User: The target is the antirepressor protein C-terminal domain-containing protein from Pseudomonadaceae.

Target sequence: MNRTIREAAQVLGLRESALRAHLRRTKAVNNDGSLAAKHVGGGHLFMDARSRWVEQRKQYSHYAVLMVTEAGIAWLAAQLGVTVTITKHKDAAA

Starting antibody Fv, with heavy (HC) and light (LC) chains each numbered sequentially: VH: EVQLVESGAEVKKPGSSVKVSCKASGGTFSDYDTTWVRQAPGQGLEWVGGFSPILGLTNYAQKFQGRVTITADESTSTAYMELTSLTSEDTAVYYCARSINSGYWAFGPWGQGTLVTVSS VL: DIQLTQSPSSLSASVGDRVTITCQASQDIDDYLNWYQQKPGKAPNLLIYDASNLQTGVPSRFRGSGSGTDFTFTISSLQPEDIATYYCQQSQFWRATFGQGTRLEIK

Predicted structure:
Amino acid sequence: MNRTIREAAQVLGLRESALRAHLRRTKAVNNDGSLAAKHVGGGHLFMDARSRWVEQRKQYSHYAVLMVTEAGIAWLAAQLGVTVTITKHKDAAA
Amino acid sequence: EVQLVESGAEVKKPGSSVKVSCKASGGTFSDYDTTWVRQAPGQGLEWVGGFSPILGLTNYAQKFQGRVTITADESTSTAYMELTSLTSEDTAVYYCARSINSGYWAFGPWGQGTLVTVSS
Amino acid sequence: DIQLTQSPSSLSASVGDRVTITCQASQDIDDYLNWYQQKPGKAPNLLIYDASNLQTGVPSRFRGSGSGTDFTFTISSLQPEDIATYYCQQSQFWRATFGQGTRLEIK
């Protein structure tokens, strides 16, 4: 399942702003928000090309959305020290 | 320009705890990550731990896990590092530092350092 | 944790000499390596971040290079005020480590 950054942040238990900050500071994204060249085709992140009809201009507007793969979730979790399925000190069943 | 001022030197007995403070002036506390680094007499720099309010994370060096707690009070722009179960091997100058916004953590500016001496 | 090994542990050089210090990481850290200067009794001072970027206000005689596991720090023309201990540091995955330091003296 591929996820937007907002959806990926939710799965990771992070604020969206925290995940975006991590990506910028580790240079996973360029200053313009596009995916850094070293991560293209790496299987963790990708740009999903999209288009939308703009009625006032009678033409398509093209844009891209940064997406996170299933492997990307695990990869980001490792970088941030986040456990997506287990809380280390949680003991609610005991 | 941010300046960091640490609390004064402390003398502690083995088995006790110490809490060092680091007050920032200039800038906002929530905009900058804070780290703690110590240096034993005549020795190198050793990272103790750090925290990022924006990333919502706190990490400790493995050797301090379980005996160090890093906290902050945003209303006073003050960070704290508490180290428990002190031994003479914890005698060191404890520095706080901020991180610049570049890559992972890169530390500057630094506090003036707090000497903690652990002796009987 | 990622280990950083500096070479040499100490060196002596004359004013005007070119000084080179190396730092080797135990694993690939991309370009996320920083260099610090520490004078006796003072806090460290950041000189170079992300392998090669000079921090604001740092003299241009200081230079860094490298990526992956092998990094180099160079002073192009040693000045008397450069007597200090120099450290490399990395923080990949938001966990930091320092090299053991290199003590630089003027002979």

Advisor: All structures and outcomes here are model predictions, untested by experiment.

User: HC Y104 rests against target T26. Does Y104G show enhanced predicted affinity over the starting design?

Advisor: No, greatly diminished. The mutant cannot be placed reliably on the target. Glycine probably leaves a gap beside T26 and makes the loop floppier.

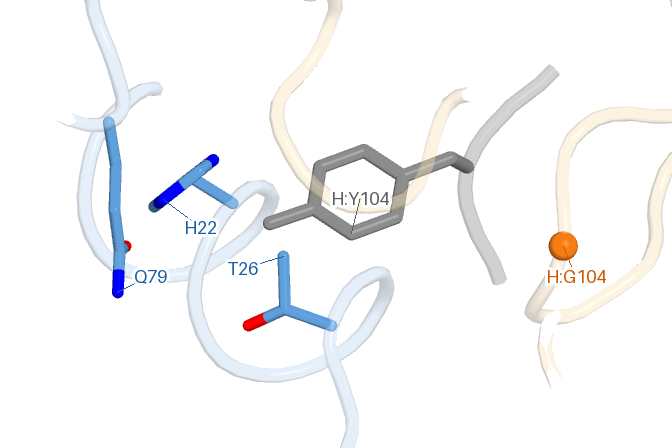
HC Y104G near target H22, T26 and Q79, with the old side chain gray, the new residue orange and the target blue. In every panel, a dashed line is a polar contact in that particular model; the text goes by what most predictions agree on, which may be fewer bonds.

User: HC S99 grazes target R25. Is S99R predicted to be worse at binding the target than the starting design?

Advisor: Yes, far worse, with no dependable binding arrangement. A large side chain may crowd this spot, and a positive one could also repel R25.

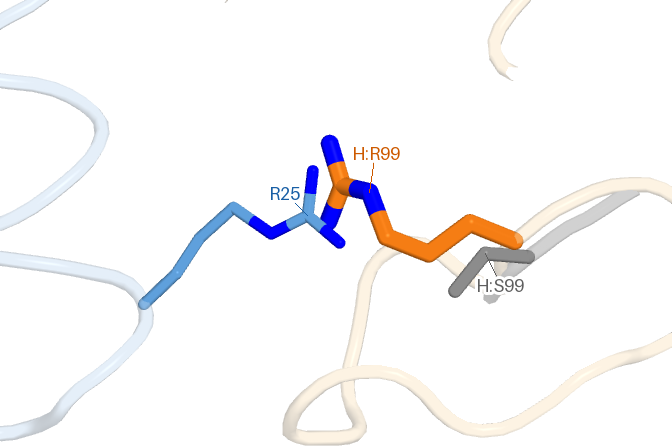
HC S99R, overlaid on the earlier pose, near target R25.

User: LC F93 lies against target Q79. Does F93L improve predicted binding, or is it a liability?

Advisor: It's a serious liability, leaving the antibody's placement uncertain. The contacts don't explain why such a conservative substitution costs so much.

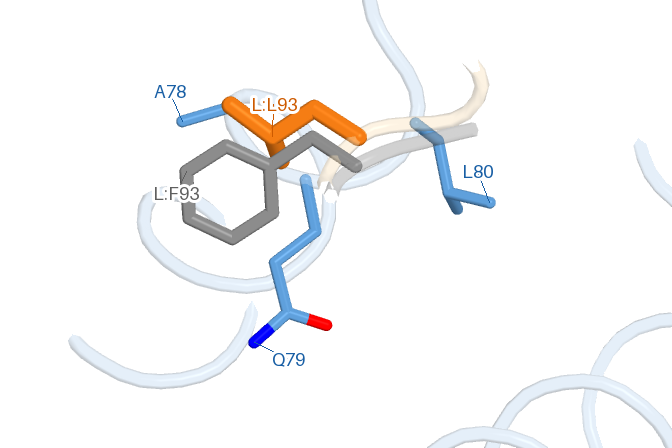
LC F93L near target A78, Q79 and L80.

User: HC G103 hydrogen-bonds to target R25 through its backbone. Is G103D a stronger predicted binder than the starting design?

Advisor: No, much weaker, and no convincing complex emerges. That close backbone approach may depend on glycine's small size and flexibility.

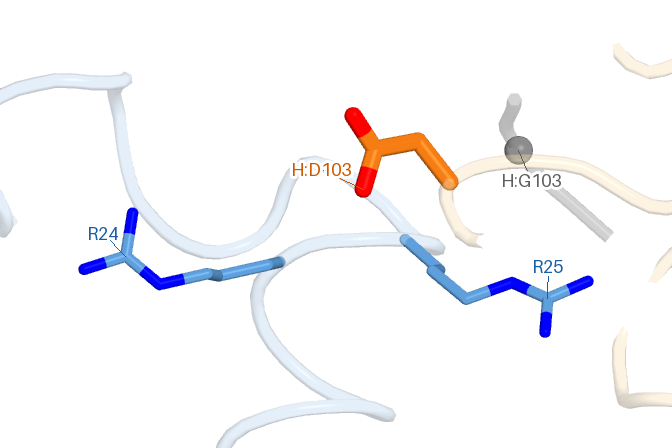
HC G103D, overlaid on the earlier pose, near target R24 and R25.

User: HC D33 forms a salt bridge with target R25. Is D33Q a predicted gain, loss or neutral for binding?

Advisor: A large loss, with no trustworthy pose. Glutamine lacks the negative charge that likely helps anchor the starting design.

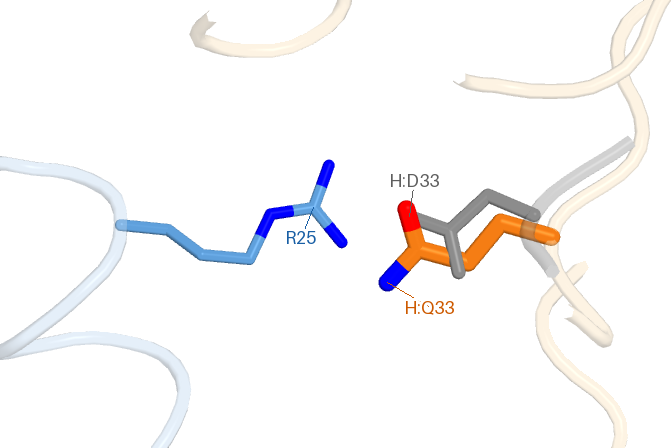
HC D33Q, overlaid on the earlier pose, near target R25.

User: Take HC I100L, HC G103L and LC D30S together. I100 brushes target R25, G103 bonds to it, and D30 forms a salt bridge with target K38. Is this mutant predicted to bind worse than the starting design?

Advisor: Yes, far worse, and its position is unresolved. Replacing the glycine is a plausible cause, given G103D, but the three effects cannot be separated.

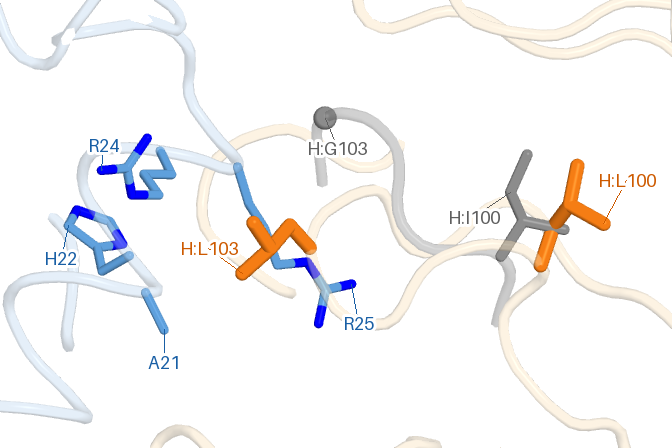
HC G103L and I100L, overlaid on the earlier pose, near target A21, H22, R24 and R25.

User: Back at HC D33, the salt-bridge partner of target R25, does D33W enhance predicted affinity?

Advisor: No, it is sharply diminished, without a reliable docking arrangement. Both replacements remove the charge, suggesting that this pose depends on it. The starting design remains the best design so far.

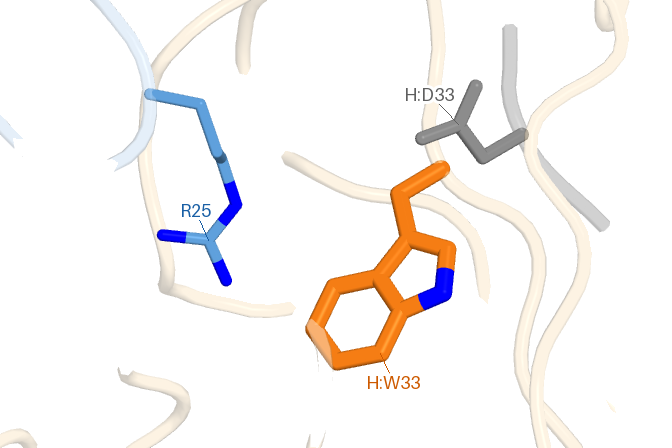
HC D33W near target R25.

User: LC F93 still contacts target Q79. Is F93E predicted to be worse at binding the target?

Advisor: No, it is better, and F93E is carried forward. Glutamate lies against target A78 and Q79, and the pose shifts. HC L55 trades target A21 and H22 for A18 and L80, HC L57 reaches target L14, and HC P53 loses its backbone hydrogen bond to target R15. Since leucine fares badly here, the benefit may come from repositioning rather than hydrophobic contact.

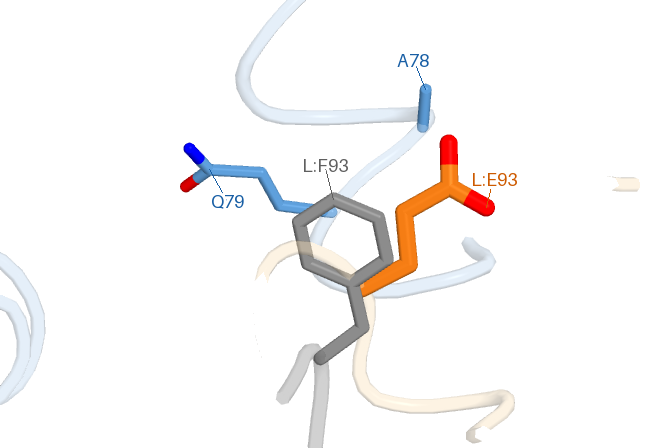
LC F93E near target A78 and Q79.

User: Now combine HC P53S, S102D and Y104M. P53 skims target R15, S102 has no persistent contact, and Y104 leans on target H22, R25 and T26. Does this improve predicted binding, or is it a liability?

Advisor: It improves binding, so all three are kept. D102 forms a salt bridge and a backbone hydrogen bond with target K27, M104 covers R25 and T26, and S53 makes no lasting contact. HC I100 and G103 gain backbone hydrogen bonds to R25, while HC L55 returns from target A18 to H22. The new charge pair plausibly helps, though no substitution is tested alone.

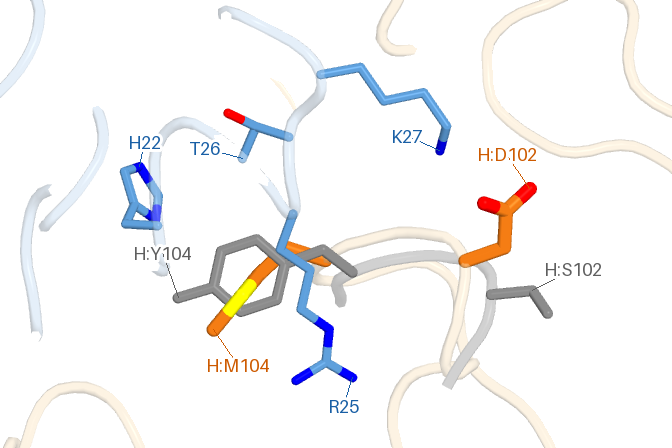
HC Y104M and S102D near target H22, R25, T26 and K27.

User: HC I54 lightly touches target R15, A18, A21 and R25. Is I54F a stronger predicted binder than the best design so far?

Advisor: No, weaker. F54 sits against A18 and A21, and its backbone bonds to R15. Other contacts appear too, but HC L55, L57 and N59 lose target H22, L14 and L80, respectively. The ring may displace its own loop.

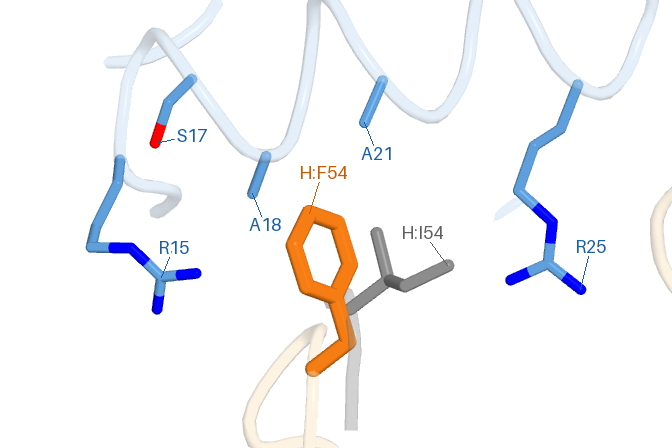
HC I54F near target R15, A18, A21 and R25.

User: Consider HC I100L with LC D30N and Q92D. I100's backbone bonds to target R25, D30 rests on target H39, and Q92 contacts target W75 while its backbone bonds to target Q79. Is the prediction gain, loss or neutral?

Advisor: A large loss. L100 keeps its bond, N30 bonds to target K38's backbone, and D92 bonds to W75 and Q79. However, HC L55 and W105 leave target H22, and HC N59 releases target L80. Those losses may outweigh the new bonds, but no single substitution can be blamed.

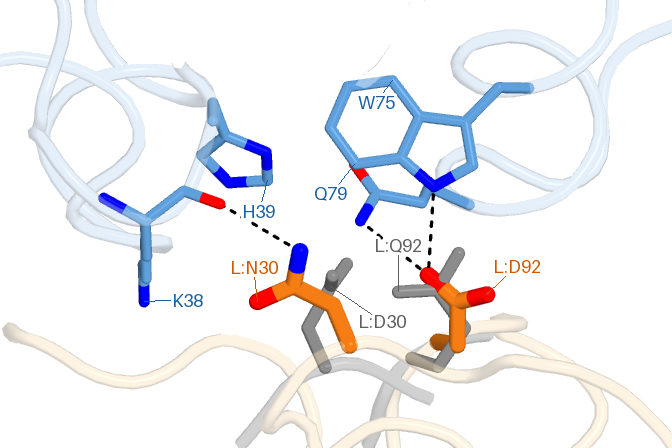
LC Q92D and D30N near target K38, H39, W75 and Q79.

User: HC N101 only brushes target R25. Is N101T predicted to bind worse than the best design so far?

Advisor: No, they're comparable, and N101 stays. Threonine's contact is just as faint, so this side chain probably contributes little.

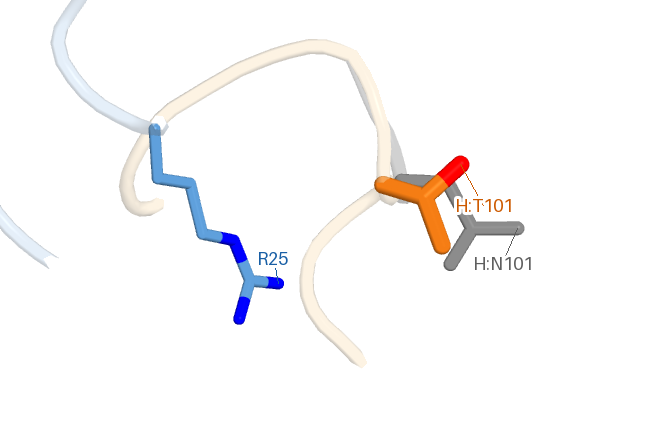
HC N101T near target R25.

User: LC D30 sits against target H39. Does D30V show enhanced predicted affinity over the best design so far?

Advisor: Yes, enhanced, and it is retained. Valine nestles against target K38 and H39, and LC Y32 also reaches K38, although HC L57 loses target L14. With the original salt bridge already gone, a nonpolar group may better suit the histidine ring and lysine's hydrocarbon stem.

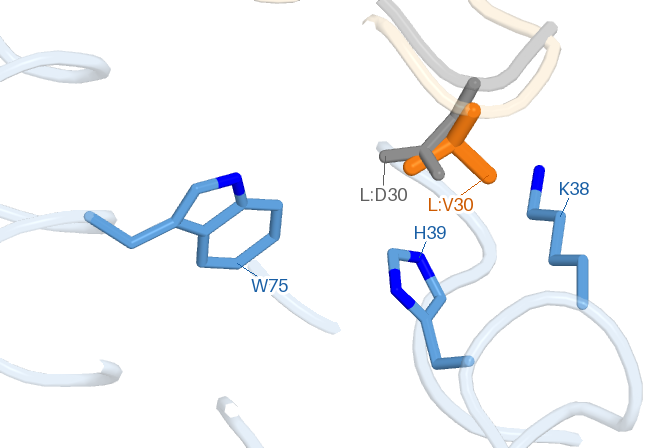
LC D30V near target K38, H39 and W75.

User: HC S99 has marginal contact with target R25. Is S99Y predicted to be worse at binding the target than the best design so far?

Advisor: Yes, it is worse. Tyrosine finds no steady partner, and HC L55 and W105 lose target H22, even though HC D33 regains its salt bridge with R25. As with arginine, bulk here probably disturbs neighboring loops.

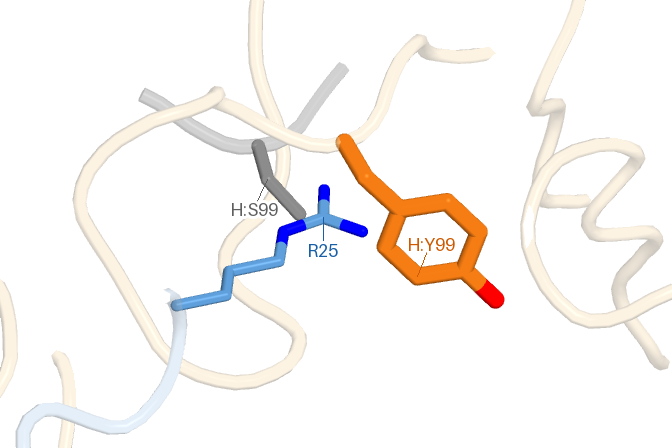
HC S99Y near target R25.

User: HC I54 now rests on target A21. Does I54L improve predicted binding, or is it a liability?

Advisor: Neither; it's neutral, so I54 stays. Leucine touches target A21 and H22, and its similar size probably lets it fit equally well.

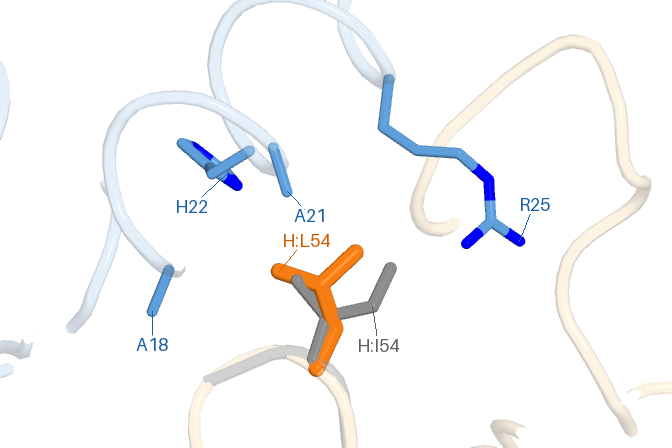
HC I54L near target A18, A21, H22 and R25.

User: HC G103 has its backbone hydrogen bond to target R25. Is G103E a stronger predicted binder than the best design so far?

Advisor: No, weaker. Glutamate forms a salt bridge with target K27, but the backbone bonds from HC G103 and I100 to R25 disappear, as does HC D102's to K27. A side chain here likely distorts the loop.

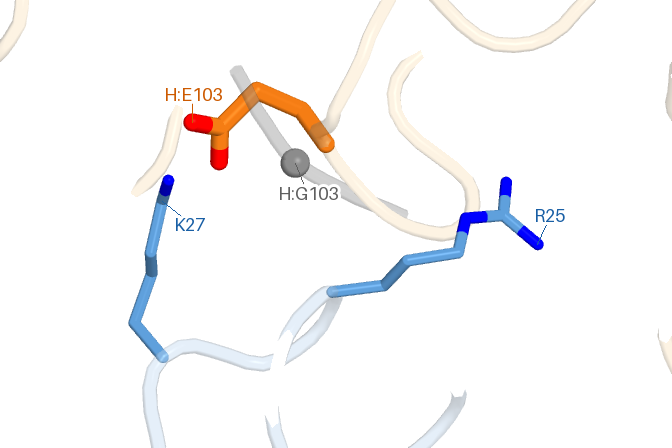
HC G103E near target R25 and K27.

User: Which design comes out best overall?

Advisor: The one carrying HC P53S, S102D and Y104M with LC D30V and F93E. It is predicted to bind far better than the start, with a confidently modelled interface.

Final sequence: VH: EVQLVESGAEVKKPGSSVKVSCKASGGTFSDYDTTWVRQAPGQGLEWVGGFSSILGLTNYAQKFQGRVTITADESTSTAYMELTSLTSEDTAVYYCARSINDGMWAFGPWGQGTLVTVSS VL: DIQLTQSPSSLSASVGDRVTITCQASQDIVDYLNWYQQKPGKAPNLLIYDASNLQTGVPSRFRGSGSGTDFTFTISSLQPEDIATYYCQQSQEWRATFGQGTRLEIK

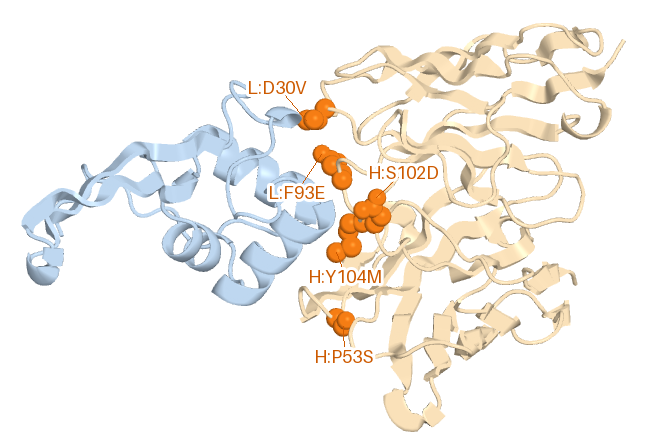
The final complex, with the target pale blue, the binder pale orange and the changed side chains as orange spheres.

User: What does this target want from a binder?

Advisor: The predictions favor a close fit around target R25, T26 and K27. HC I100 and G103 supply backbone hydrogen bonds to R25, with glycine preferred at 103. HC 104 appears to need a substantial side chain, such as methionine or tyrosine, against T26. Acidic HC D102 and LC D50 pair with K27.

At target K38 and H39, they favor nonpolar LC V30 alongside acidic D31 and aromatic Y32. Around target W75, A78 and Q79, LC Q92 and E93 provide side-chain contact, and LC W94 adds a backbone bond. Medium aliphatic residues at HC 54 and 55 cover target A21, H22 and L80, with HC W105 against H22 and Q79, and HC N59 bonding to L80's backbone.

They disfavor bulk at HC 99, phenylalanine at HC 54, glycine at HC 104 and leucine at LC 93. Replacing HC D33 is costly in the starting pose, although its salt bridge is absent from the final model. Above all, they discourage adding a bond at the expense of the surrounding fit: several weaker mutants gain polar contacts while HC L55 loses its hold on target H22.